The target was a two-component system response regulator from an Elusimicrobiota bacterium.

Target sequence: MPVEVLIVEDDPEQARLIQGALGAIGWRCHVAATAADARDQAVGLHPPLVITDIQLPDGNGFDLCRELKGNPALQGIRVIMVTGTYQKDEDRLRAQALGADAYLLKPFHIAELIQIARRLVGA

Starting nanobody, numbered sequentially along the chain: QVQLVESGGGLVQAGGSLRLSCVVSGSVAGDNTLGWYRQAPGKQRELVAAITSGGGTKYVDSVKGRFTISKDNAKKTVYLQMNSLKPEDTADYFCNLRERVGGFIFVWGQGTQVTVSS

Backbone model:
Amino acid sequence: MPVEVLIVEDDPEQARLIQGALGAIGWRCHVAATAADARDQAVGLHPPLVITDIQLPDGNGFDLCRELKGNPALQGIRVIMVTGTYQKDEDRLRAQALGADAYLLKPFHIAELIQIARRLVGA
Amino acid sequence: QVQLVESGGGLVQAGGSLRLSCVVSGSVAGDNTLGWYRQAPGKQRELVAAITSGGGTKYVDSVKGRFTISKDNAKKTVYLQMNSLKPEDTADYFCNLRERVGGFIFVWGQGTQVTVSS
């Protein structure tokens, strides 16, 4: 069975890059460009994995992570948070405290993302 | 899969001691940090103590001099020795592993309750 992934990324080139890489390993990807769309799709799809940028046009990935992890209907969902700058300890600690499963700094090699994703979903 | 299993929590009188243990199973990246976090009812989870793969330690100010984090690499176990316990230390205590594998992966245990009675 293919792993289903929700990619939350407002930059369409970045979304296509991630989607292509995960598709190449046989995973099925869904893309949300906003936090609002991501919430709706997560409830509808119940994906085992969400990959979200922290900066989103209608909010931030920290709030999204808190909402997904706090929703009992989405129990077991894994969240990778991605950030475009070197993160201070407090940002990393915040993600960890909100229940994020991984934290990845941009720029990243796509192989890093795949390695983390495989470990989180057990594939 | 990496799993963390905590033990050693319980009920203790103020001034007493407890030793928490967290057994790590599975293959862990060499660049990692193990830690203890706690969460009191109605509060956010906070760092208590952490120990890096190189042996460096960090403590929150409220436990310095009273709590000691240590690890036994052969047993793949991290410990939190808690002395001079206060009612304010009452919380669920969680073991945490942070692995550096390009990005960071966070693993949590299920927690162990510590209750300090006055």

All structures and outcomes here were predicted by computer, and none was measured in the laboratory.

## Mutant 1: T52->S

The first mutant, T52->S, performed about as well in silico as the starting design. The mutation removed a methyl group from the binder's CDR2, where neither threonine nor serine kept any consistent contact with the target. The starting design remained the incumbent, the best design so far and the parent of the next mutant.

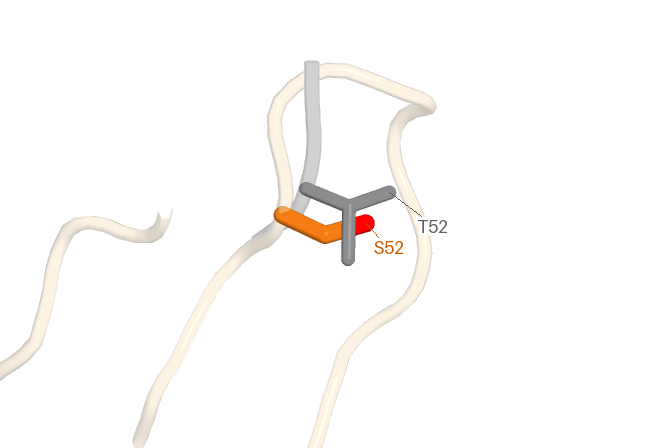
T52->S, with no target residue near enough to draw; close-ups show old side chains in gray, new ones in orange and target residues in blue. The close-ups each come from a single predicted structure, whose polar contacts are dashed; some don't hold up in repeat predictions, and the text doesn't count them.

## Mutant 2: I105->R + F106->I

In CDR3, I105->R + F106->I underperformed the incumbent. Consider what was replaced. Binder I105 had rested against target I116 and R119. Binder F106 had nestled among target R92, Q96, D101, A102 and Y103, with a backbone hydrogen bond to D101. The mutant could not be placed reliably on the target. Either a positive charge near target R119 or the missing ring could have been responsible.

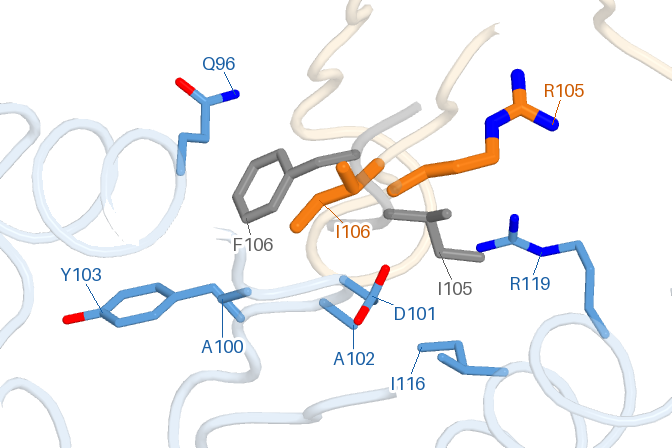
I105->R + F106->I, with target residues including Q96, D101, Y103, I116 and R119.

## Mutant 3: F104->L + I105->L

Another CDR3 pair, F104->L + I105->L, also underperformed in silico. Binder F104 had leaned on target R92 while its backbone hydrogen-bonded to that of target Y103, a strand residue. With the leucines, no dependable binding arrangement emerged. Keeping both positions hydrophobic was apparently not enough, although we cannot tell which mutation did the damage.

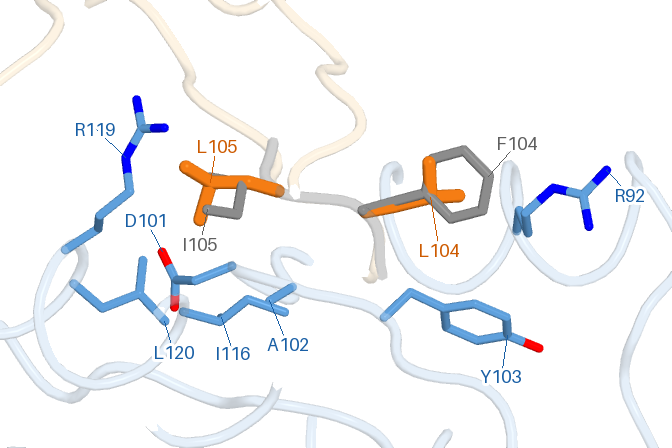
F104->L + I105->L, with target residues including R92, Y103, I116 and R119.

## Mutant 4: F104->S

F104->S outperformed the incumbent in silico and was carried forward. Serine kept the backbone hydrogen bond to target Y103 but gave up the contact with target R92, and binder V101 lost its contact with target I116. Those losses do not explain an improvement. They do suggest that the useful interaction at binder position 104 came from the main chain and needed no aromatic ring.

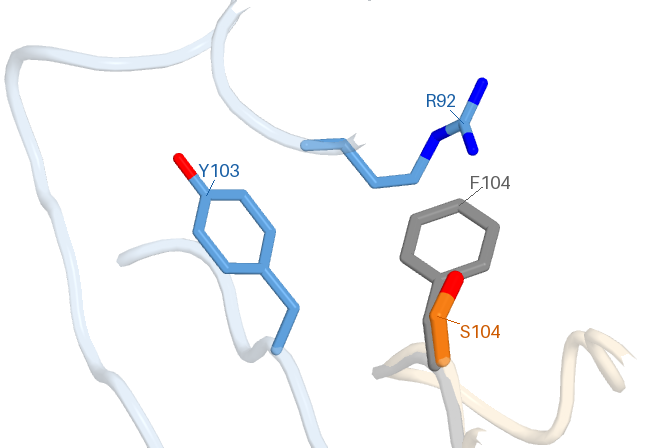
F104->S beside target R92 and Y103.

## Mutant 5: F106->Y

With F106->Y, the design underperformed the new incumbent by a wide margin. The binder's phenylalanine had sat between a target helix, carrying R92 and Q96, and the loop and strand running from target A100 to Y103. Tyrosine added only a hydroxyl, yet the predicted complex became uncertain. Perhaps this niche offered the hydroxyl neither room nor a hydrogen-bonding partner.

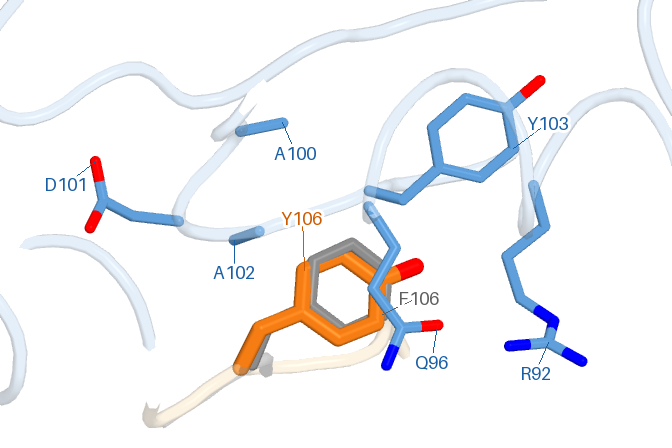
F106->Y among target R92, Q96 and A100 through Y103.

## Mutant 6: F106->I

F106->I, this time alone, greatly underperformed in silico. Where phenylalanine had spanned the target's niche from R92 to Y103, isoleucine gave no trustworthy placement. It was just as much a hydrophobic residue, but shorter and branched, so the site probably favored the reach and flat face of the ring.

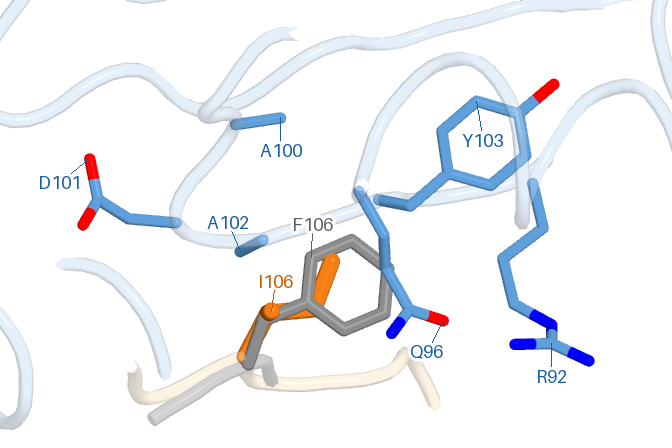
F106->I among target R92, Q96 and A100 through Y103.

## Mutant 7: N96->T

At the base of CDR3, N96->T outperformed the incumbent and joined F104->S in the design. The binder's asparagine had hydrogen-bonded to target Q96, and threonine did the same, so the contacts left the gain unexplained. One possibility is that threonine, which generally suits beta strands, supported the foot of the loop better.

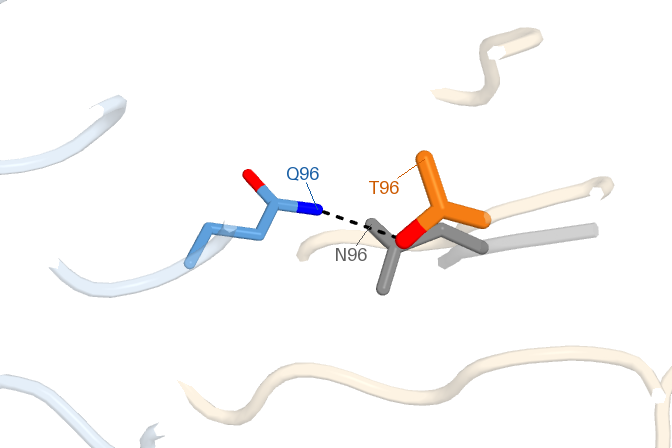
N96->T beside target Q96.

## Mutant 8: K58->W + G102->H

K58->W + G102->H underperformed severely in silico. Binder K58, in CDR2, had only grazed target L93, and binder G102, in CDR3, had just brushed target E112. Afterwards, the binder's position on the target was unresolved. Either larger side chain might have crowded the interface, or the loop might have needed glycine's flexibility to turn.

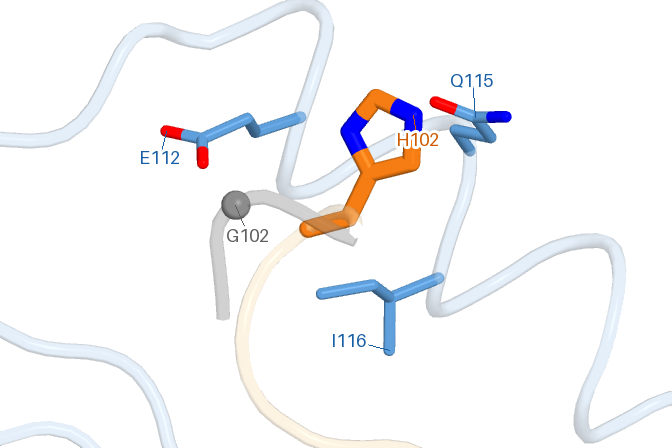
G102->H laid onto the earlier design's pose, near target E112, Q115 and I116.

## Mutant 9: E99->Q + S104->E

Next came E99->Q + S104->E, which heavily underperformed the incumbent. Binder E99 had formed a salt bridge with target R119, and binder S104 had paired its backbone with target Y103. The mutant yielded no reliable complex. Neutralizing the salt bridge was a plausible cause, but the new charge at binder position 104 could also have contributed.

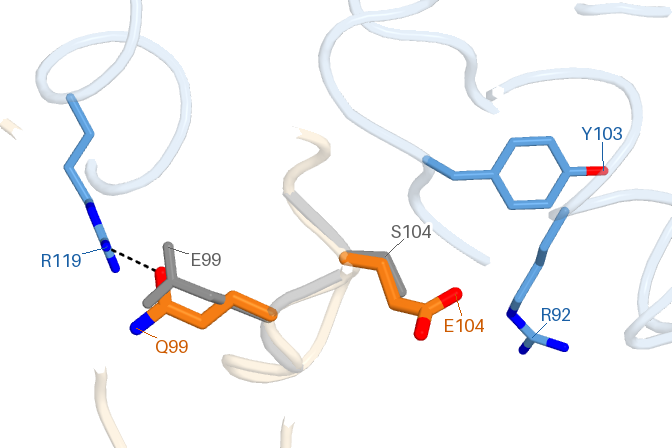
E99->Q + S104->E with target R92, Y103 and R119.

## Mutant 10: V28->I + R98->E

V28->I + R98->E outperformed the incumbent by a wide margin in silico, and both mutations were kept. Look at the charges. Binder R98, in CDR3, had lain against target R92, positive beside positive. Glutamate preserved the contact and turned it into a salt bridge. Binder position 28, in CDR1, had no persistent target contact before or after, so the charge reversal was the likelier explanation, though it was not tested alone.

Elsewhere, binder T96 lost its hydrogen bond to target Q96, and binder R100 brought its own positive charge near target R92. The design improved despite both changes.

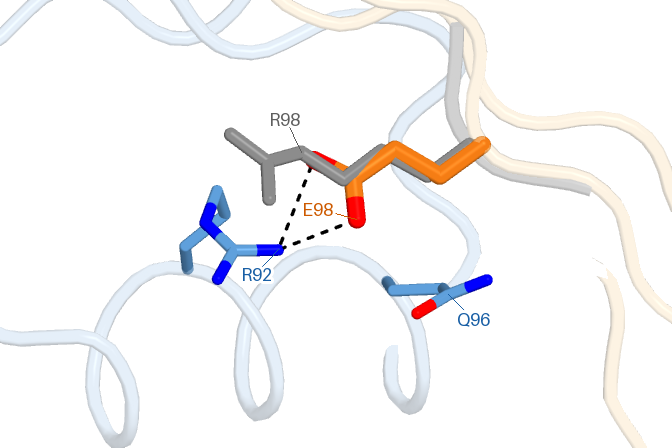
R98->E beside target R92 and Q96.

## Mutant 11: E98->Q + F106->H

Against this new incumbent, E98->Q + F106->H underperformed sharply. Glutamine removed the charge that had paired with target R92, while histidine put a polar ring where phenylalanine had touched that same arginine and its neighbors. No convincing arrangement was predicted, and the pair could not show how much each mutation cost.

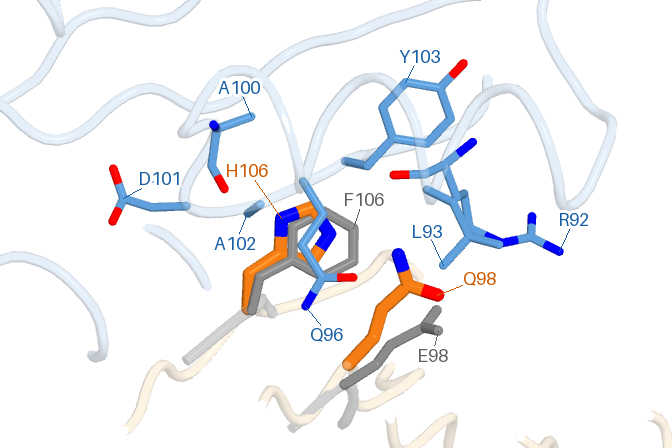
E98->Q + F106->H, with target residues including R92, Q96, D101 and Y103.

## Mutant 12: F106->H

On its own, F106->H also greatly underperformed in silico. Binder E98 was still present, so replacing the phenylalanine was enough to make the placement doubtful. Histidine's smaller, more polar ring was presumably a poor match for the niche between target Q96 and Y103. Taken with tyrosine and isoleucine, this suggested that both shape and nonpolar character mattered.

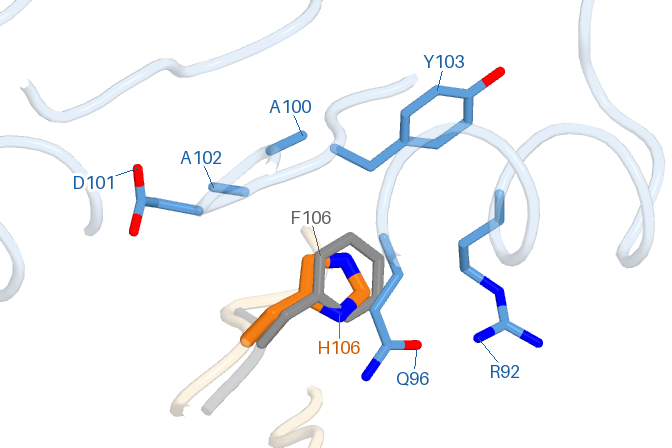
F106->H among target R92, Q96 and A100 through Y103.

## Mutant 13: I105->S

The I105->S mutant underperformed the incumbent. Isoleucine had fitted against target I116 and R119, whereas serine made only glancing contact with target D101, A102 and I116. Binder T96 regained its hydrogen bond to target Q96, but that did not compensate. A small polar side chain probably covered too little of the nonpolar surface on this target helix.

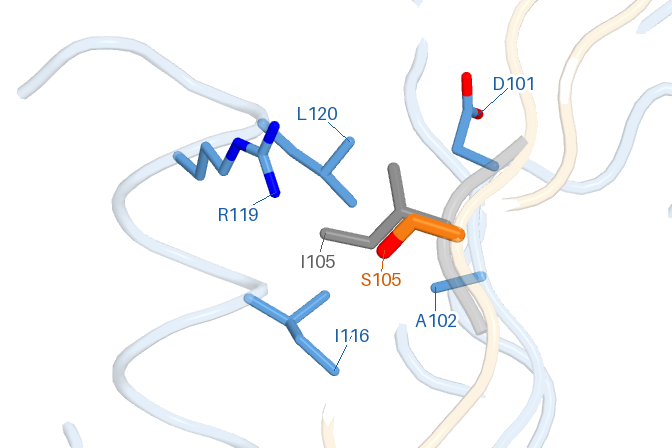
I105->S with target D101, A102, I116, R119 and L120.

## Mutant 14: G56->I

Back in CDR2, G56->I roughly matched the incumbent in silico and was not kept. Neither glycine nor isoleucine engaged the target in any lasting way, which was probably why so much added bulk made so little difference.

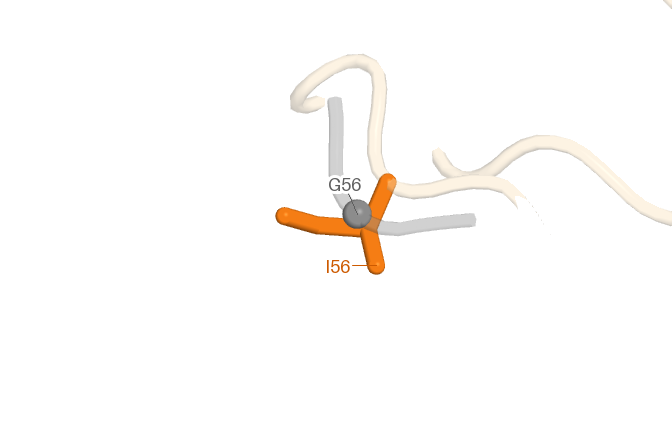
G56->I, with no target residue near enough to draw.

## Mutant 15: T96->S + E99->A

T96->S + E99->A underperformed by a large margin. At binder position 96, serine only skimmed target Q96, as threonine had. Alanine, however, lost the salt bridge to target R119 and found no steady replacement. A new contact between binder F106 and target A95 did not rescue the design. The lost bridge was the leading suspect, although binder E99 was never mutated alone.

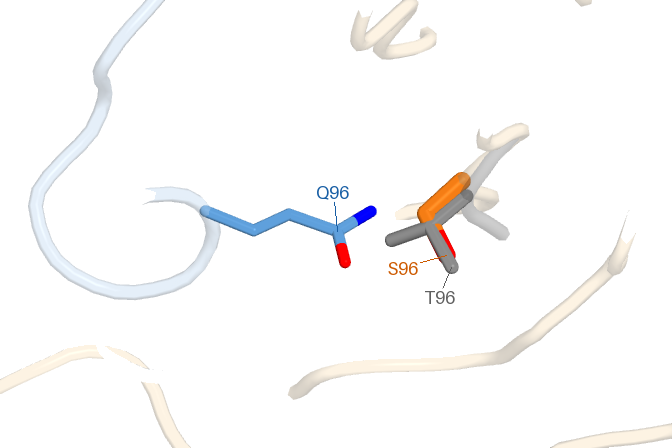
T96->S beside target Q96.

## The final design and what the predictions favored

The best design overall was mutant 10, which carried V28->I + N96->T + R98->E + F104->S. It far outperformed the starting nanobody in silico, and its interface was predicted with confidence.

Final sequence: QVQLVESGGGLVQAGGSLRLSCVVSGSIAGDNTLGWYRQAPGKQRELVAAITSGGGTKYVDSVKGRFTISKDNAKKTVYLQMNSLKPEDTADYFCTLEERVGGSIFVWGQGTQVTVSS

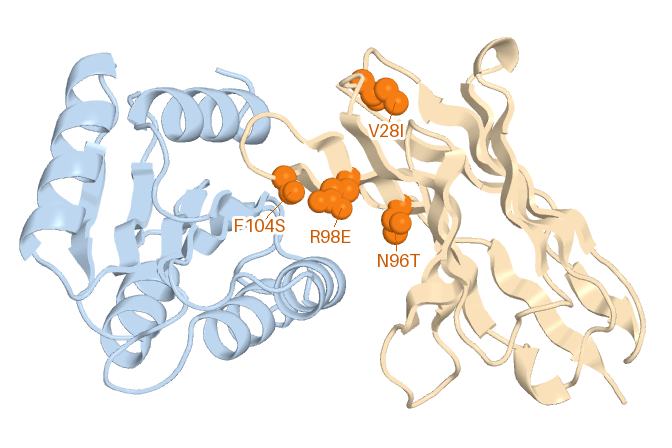
The final complex, with the target in pale blue, the binder in pale orange and the side chains that differ from the start as orange spheres.

So what did this target want? The predictions favored an interface carried by CDR3, with phenylalanine at binder position 106 in the niche between target R92, Q96 and Y103, and isoleucine at binder position 105 against target I116 and R119. They also favored acidic side chains facing the target's arginines, binder E98 with R92 and binder E99 with R119.

Backbone hydrogen bonds linked binder S104 to target Y103, binder F106 to target D101, and binder G103 to target E112. At binder position 104, a small serine was preferred to phenylalanine. From the framework, binder Y37 and W108 met target Q96, though neither was varied.

The predictions argued against tyrosine, histidine or isoleucine at binder position 106, and against serine at 105. Less directly, since the evidence came from paired mutations, they favored avoiding a positive charge at binder position 98 and keeping the negative one at 99.